# Designing a minibinder against bacteriohemerythrin

The target is bacteriohemerythrin from *Clostridium puniceum*.

Target sequence: MDFEKSIDKLDILIEKIVNHFDTEEEFLANMEYKDYDKHSKIHKNLIGKMFQLKQCYQNRELNPSAFFSFLADDVIIEHLINEDIQFFNLFSKS

Starting binder: SEEALRELIEKMKEILDNLDDPDDKEKLFKIVEEFREIAKILKEIMKELKKNGDIDARSAFSERFIQEFIRILEDEGIIERIEEIRRRQ

Modelled complex:
């Protein structure tokens, strides 16, 4: 059933996102990023929200469009693309 | 936005060109690969939701943004540059 397959893919997606946050934190720690603690706290908050919304989605208590808007807009676009570019700017300076 | 994506890609290229430490290059490569994997999985999920009629116009815009992100990563040669760096190691 397409809904059950979407749950399986969500589990994989969330695992990849959590692993990516760990990779970022290792990189930022090695580079001594000045806002490391702020960045790490944002990661923890996003992870908590992802699992909360996943639980609601699994219980059919959350509109799929609302959940994927959170993942695409808040996790991918806002954090991975817009927020992460800020630390890349610090490392690309000459 | 598309401008933000282009800026991200240009910064990644600049960092790869200027980093001397192979371990730092490998970590940046891993970050880029993880971005691409995450975007591809999200795109697949959004396609399945569209088949079921479960996606609205806002999510469709987000899907197009993710598709453009994947396309720009692949077309700008950053993956190829990372693979070339790995071959030298």
């Amino acid at each position: 059933m397409d809904f059950e397959k979407s749950i399986d893919k969500l589990d994989i997606l969330i695992e990849k996102i959590v692993n990516h946050f760990d990779t970022e934190e290792e990189f930022l720690a090695n580079m001594e990023y000045k806002d490391y603690d702020k960045h790490s706290k944002i990661h923890k908050n996003l992870i908590g929200k992802m699992f909360q919304l996943k639980q609601c989605y699994q219980n059919r208590e959350l509109n799929p469009s609302a959940f994927f808007s959170f993942l695409a807009d808040d996790v991918i676009i806002e954090h991975l693309i817009n927020e992460d570019i800020q630390f890349f700017n610090l490392f690309s300076k000459s | 936005s598309e401008e933000a994506l282009r800026e991200l890609i240009e910064k990644m290229k600049e960092i790869l060109d200027n980093l001397d430490d192979p371990d730092d290059k490998e970590k940046l490569f891993k970050i880029v690969e993880e971005f691409r994997e995450i975007a591809k999985i999200l795109k697949e999920i959004m396609k399945e939701l569209k088949k079921n009629g479960d996606i609205d116009a806002r999510s469709a815009f987000s899907e197009r943004f993710i598709q453009e992100f994947i396309r720009i990563l692949e077309d700008e040669g950053i993956i190829e540059r990372i693979e070339e760096i790995r071959r030298r190691q």

All structures and binding outcomes here are computed, not measured.

## Outlying positions and the patch at target P64

Binder L16, in helix 1, has no stable contact with the target. Should L16G be expected to bind worse than the starting design, our first baseline?

No, it is predicted to bind about the same, and the baseline stays. Glycine makes no stable contact either, which probably explains the tie.

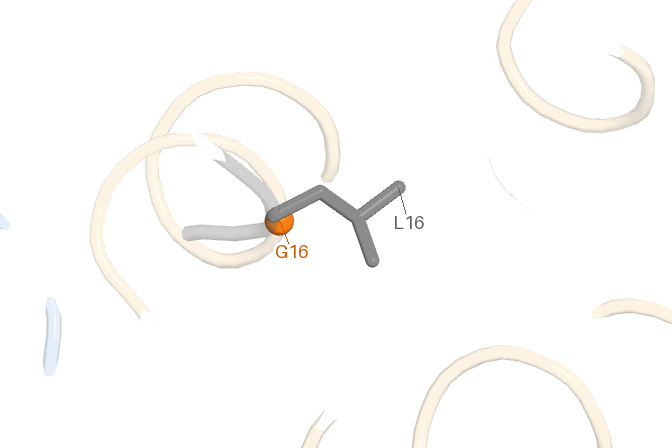
L16G, with no target residue near enough to draw; close-ups show the old side chain in gray, the new in orange and target residues in blue. Only one of the repeated predictions is pictured each time, with dashes for its possible hydrogen bonds; the text counts only contacts that most of the models share.

Binder loop residue D54 rests against target P64. Would you agree that D54T makes a better predicted binder?

No, the two are about equal in the model, and D54 stays. Threonine also touches P64, suggesting that this contact needs no charge.

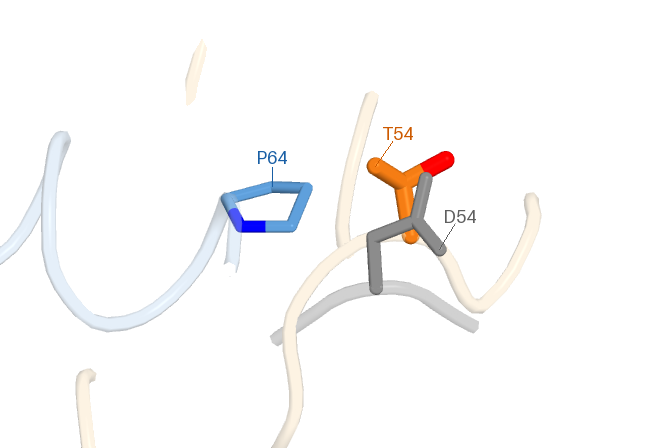
D54T beside target P64.

Binder L49, in helix 2, touches target P64 and F68. If the binder carried L49M, would predicted binding get stronger?

No, it would stay about the same, so L49 remains. Methionine keeps both contacts and adds target S65; either hydrophobic side chain seems adequate here.

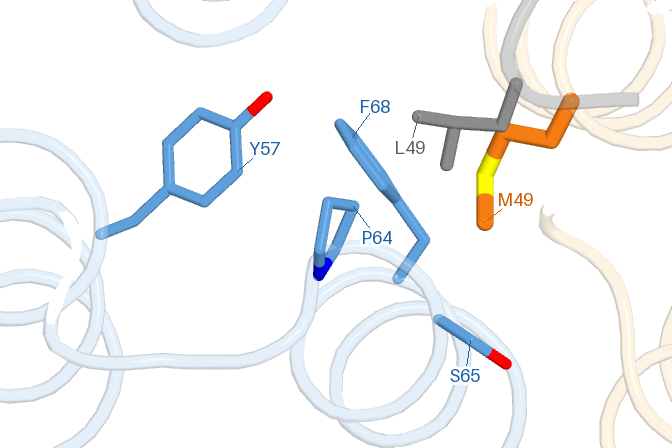
L49M with target Y57, P64, S65 and F68.

## Along binder helix 2

Binder L28 lies against target F88. Would the L28A variant be predicted to bind less well than the baseline?

No, about as well, and the mutation is not kept. Alanine has no lasting target contact, so the leucine's contact appears dispensable in this design.

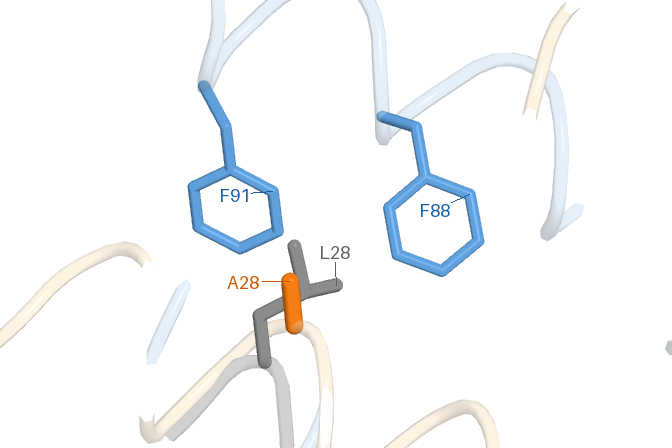
L28A near target F88 and F91.

Binder I38 sits among target K16, I17, H20 and I76. How would I38Y change the modelled interaction?

It would weaken it, so I38 stays. Tyrosine retains those neighbors and reaches target L13, but binder E34 loses its hydrogen bond to target N19, and binder F65 leaves target I81. The large, polar-tipped ring may fit poorly in a space that suits isoleucine.

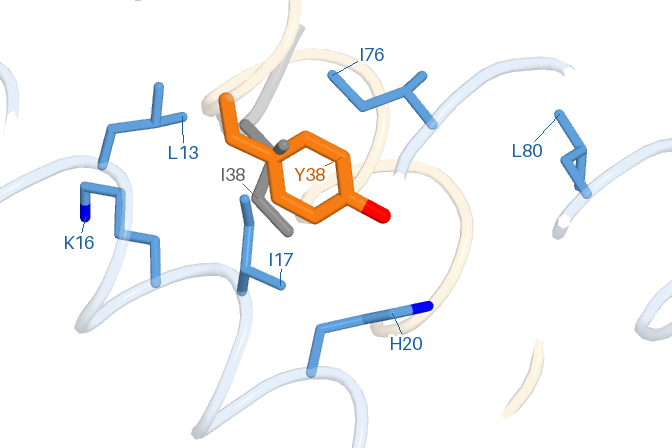
I38Y among target L13, K16, I17, H20, I76 and L80.

Binder D23, near the start of helix 2, makes no persistent target contact. What is the predicted effect of D23K on binding?

Positive, and D23K joins the baseline. Lysine has no persistent contact either, and the salt bridge from binder E44 to target K9 disappears, so contacts do not explain the gain. A positive charge might suit this acid-rich target at longer range.

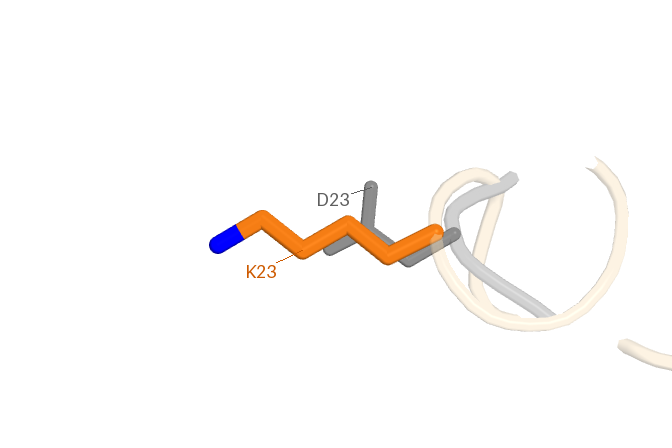
D23K, with no target residue within drawing distance.

Binder I38 still meets target K16, I17, H20 and I76. Should we expect I38T to bind worse than the new baseline?

Yes, it is predicted to bind far worse and is dropped. Threonine holds on to I17 and I76 but loses K16 and H20. Together with the tyrosine trial, this suggests that the site needs a medium-sized hydrophobic side chain.

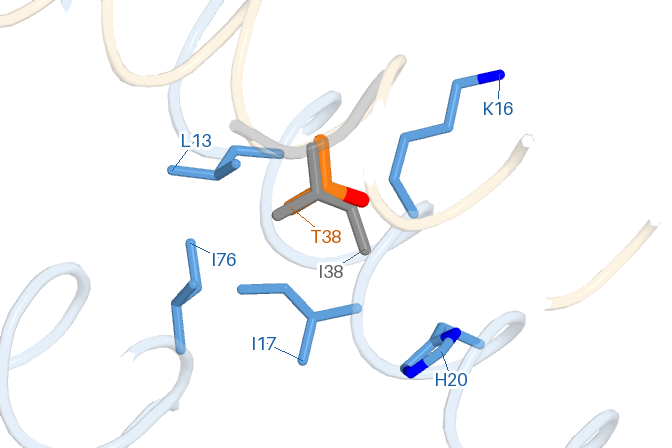
I38T among target L13, K16, I17, H20 and I76.

Binder L42 contacts target L13, L71 and A72. Is it fair to claim that L42F improves predicted binding?

No, it comes out about equal, and L42 stays. Phenylalanine keeps L13 and A72 and trades L71 for target I76. This hydrophobic patch apparently has room for a ring without rewarding it.

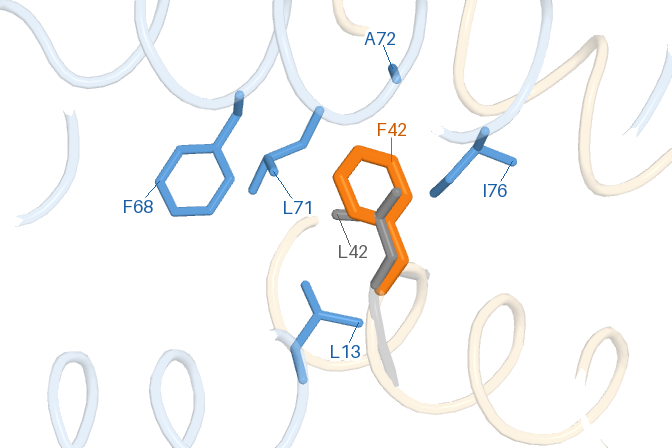
L42F with target L13, F68, L71, A72 and I76.

Binder F35 leans on target H20 and L80. With F35L, would modelled binding get stronger?

Yes, it would, and F35L is carried forward with D23K. Leucine touches the same residues, while binder M46 now meets target F68 and binder R58 meets target S69. The smaller hydrophobic side chain may let the helices settle more comfortably against the target.

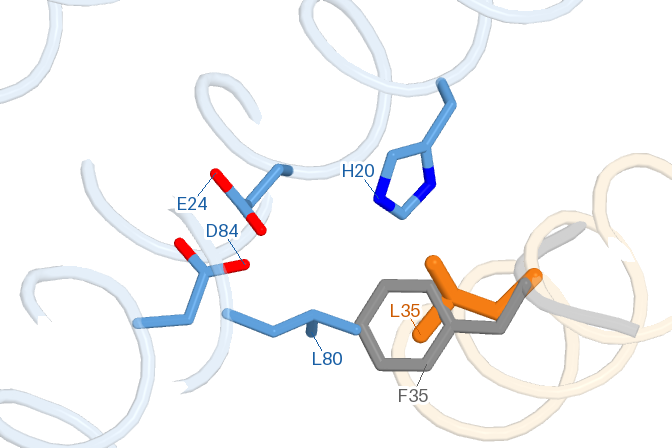
F35L with target H20, E24, L80 and D84.

Binder D24 only grazes target F27, N30 and M31. Would D24P be expected to bind less well than the baseline?

No, it is predicted to bind better, and the baseline becomes D23K/D24P/F35L. Proline sits firmly against those same residues, and binder L28 also reaches target F27. A nonpolar ring probably suits F27 and M31 better than a carboxylate does, and proline is often well tolerated in a helix's first turn.

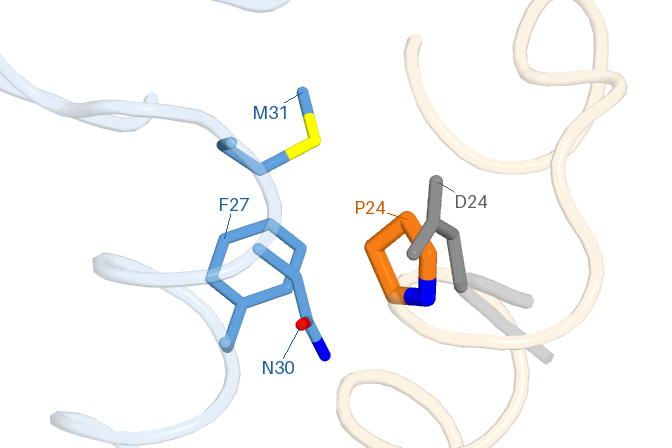
D24P beside target F27, N30 and M31.

## Around target F88, M1 and D73

Binder L8, in helix 1, nestles against target L80, I85 and F88. What would L8Y do to the predicted interaction?

It would weaken it greatly, so L8 stays. Tyrosine keeps those contacts and adds target D84, but binder K11 and I15 both lose target S92. The bulkier ring may shift how helix 1 lies on the target.

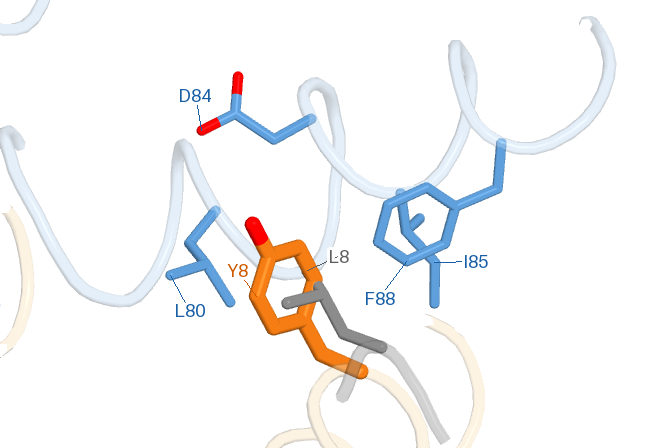
L8Y with target L80, D84, I85 and F88.

Binder E48, late in helix 2, touches target M1. How would you sum up the computed effect of E48I on binding?

Strongly negative, and E48 is retained. Isoleucine leaves M1 for target D2, K5 and S6. These charged and polar neighbors are probably a poor match for a purely hydrophobic side chain.

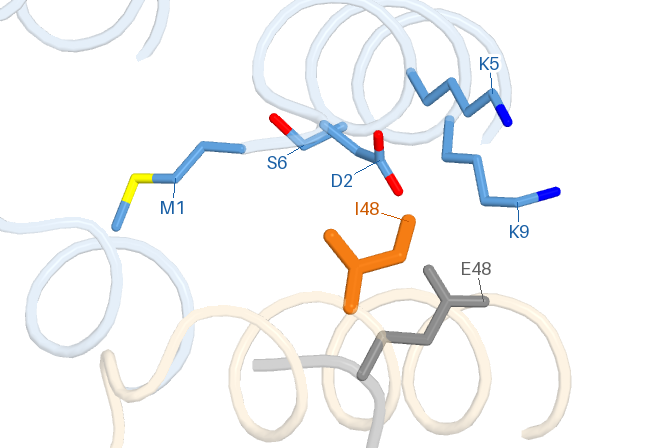
E48I near target M1, D2, K5, S6 and K9.

Binder S62, in helix 3, hydrogen-bonds to target S69 and D73. Should S62K bind worse than the baseline in the model?

Yes, far worse, so S62 stays. Lysine keeps a hydrogen bond to S69 and forms a salt bridge with D73, yet binder S59 loses target S65 and binder I66 loses target A72. The long side chain may crowd a close approach, costing more than the charge pair returns.

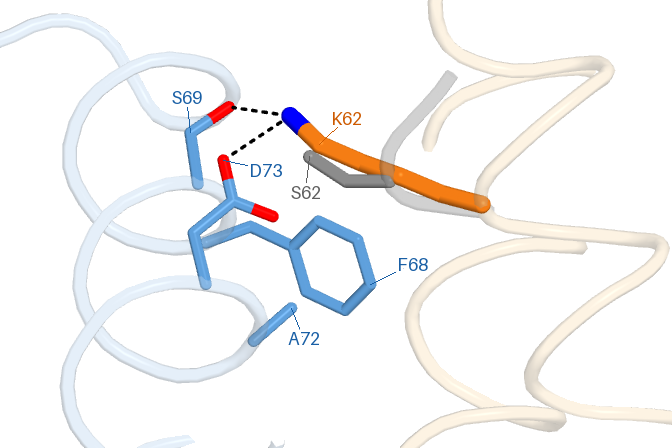
S62K with target F68, S69, A72 and D73.

## The start and middle of binder helix 2

Binder E34 hydrogen-bonds to target N19, H20 and T23. Would you agree or disagree that E34Q is a better predicted binder?

Disagree; it is about equal, and E34 remains. Glutamine keeps the bonds to H20 and T23, suggesting that neither the negative charge nor the bond to N19 is essential.

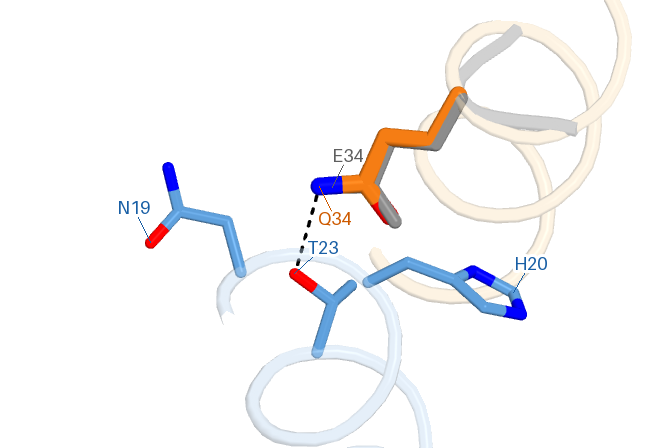
E34Q beside target N19, H20 and T23.

Binder K23 just brushes target N30 in the current baseline. If the binder carried K23Y, would computed binding get stronger?

No, it would weaken sharply, and K23 stays. Tyrosine only skims target M31, and these faint contacts do not account for so large a drop. Lysine outperforming both aspartate and tyrosine is consistent with a benefit from positive charge.

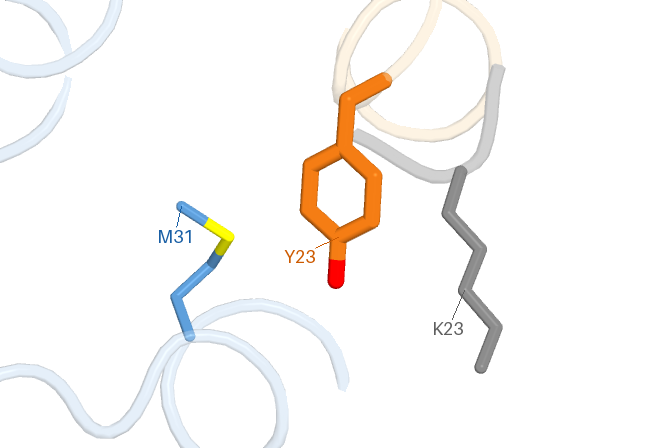
K23Y near target M31, with the old binder overlaid on the new pose.

Binder L42 now rests on target L13 and A72. Would L42I be predicted to bind less well than the baseline?

Yes, far less well, so it is discarded. Isoleucine touches the same residues, leaving the loss unexplained by contacts. Since phenylalanine is tolerated in the earlier trial, the trouble may be isoleucine's branching next to the backbone.

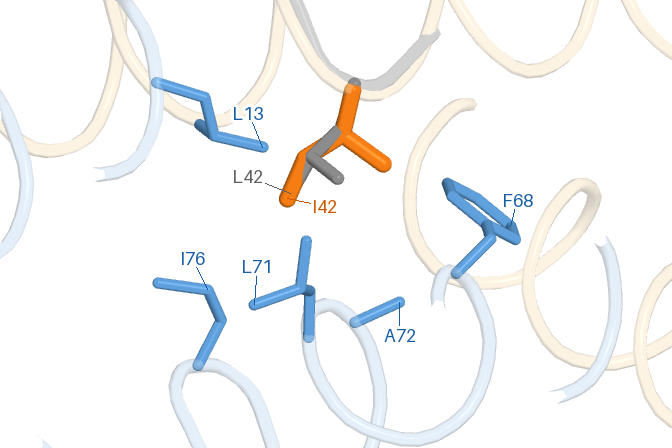
L42I with target L13, F68, L71, A72 and I76.

## The hydrophobic face of binder helix 3

Binder I66 lies against target A72 and I77. How would I66F alter the modelled interaction?

It would weaken it greatly, and I66 stays. Phenylalanine keeps both neighbors and adds target I76, but binder L5, L35 and S59 lose target I81, L80 and S65, respectively. The added bulk may disturb the fit of all three helices.

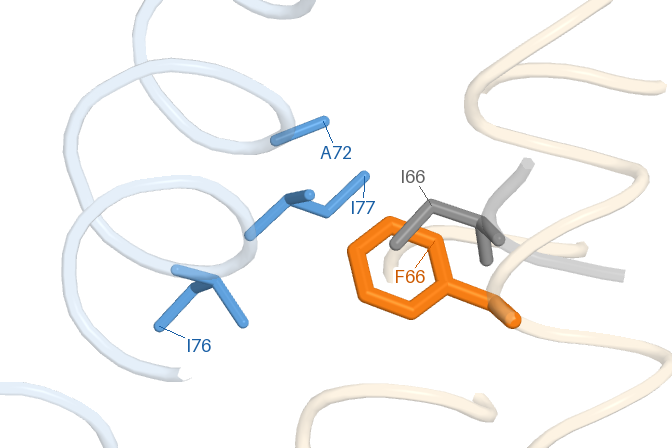
I66F with target A72, I76 and I77.

Binder F69 presses against target I77 and L80. What is the expected effect of F69M on binding?

Negative, so F69 is kept. Methionine makes only glancing contact with target I76 and L80. A slim, flexible chain probably covers this hydrophobic surface less fully than the ring does.

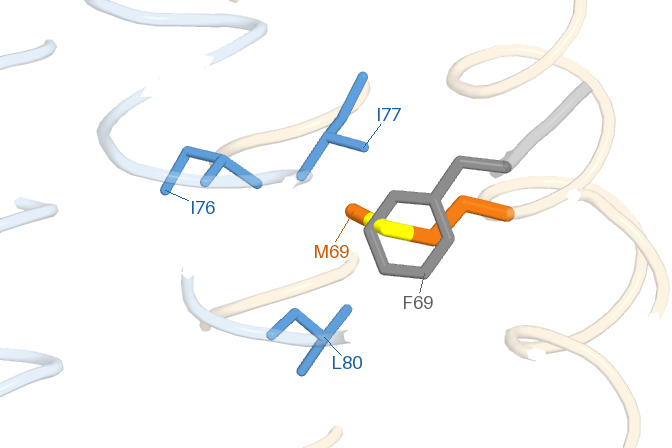
F69M with target I76, I77 and L80.

## The whole interface

The best design overall carries D23K/D24P/F35L. It is predicted to bind far better than the start, with a confidently modelled interface.

Final binder: SEEALRELIEKMKEILDNLDDPKPKEKLFKIVEELREIAKILKEIMKELKKNGDIDARSAFSERFIQEFIRILEDEGIIERIEEIRRRQ

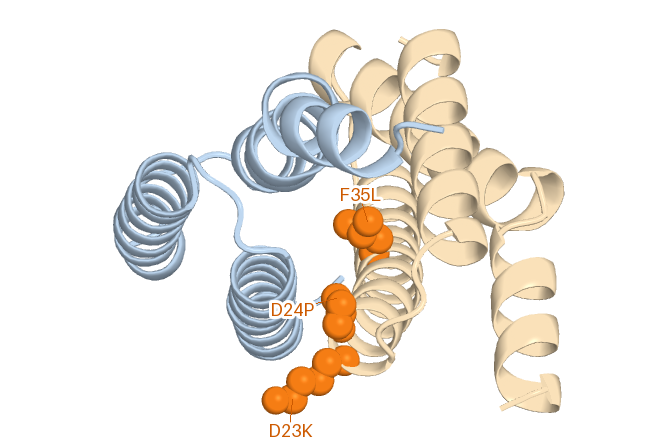
The final complex, with the target in pale blue, the binder in pale orange and the side chains changed by D23K/D24P/F35L as orange spheres.

The predictions favor a hydrophobic face with closely matched side chains. On binder helix 2, that means leucine at 35 against target H20 and L80, isoleucine at 38 among target K16, I17, H20 and I76, and leucine or phenylalanine at 42 against target L13 and A72. Binder L8, I66 and F69 extend this face across target A72, I77, L80, I85 and F88.

Around that face, the predictions favor binder lysine at 23, proline at 24 against target F27 and M31, glutamate at 48 by the target's N-terminus, and a small hydrogen-bonding serine at 62. Glutamate or glutamine serves at binder position 34, opposite target H20 and T23.

On the binder, they disfavor larger rings at 8, 38 and 66, threonine at 38, isoleucine at 42 or 48, lysine at 62, methionine at 69 and giving up the lysine at 23. An added contact, even a salt bridge, does not by itself mean stronger predicted binding.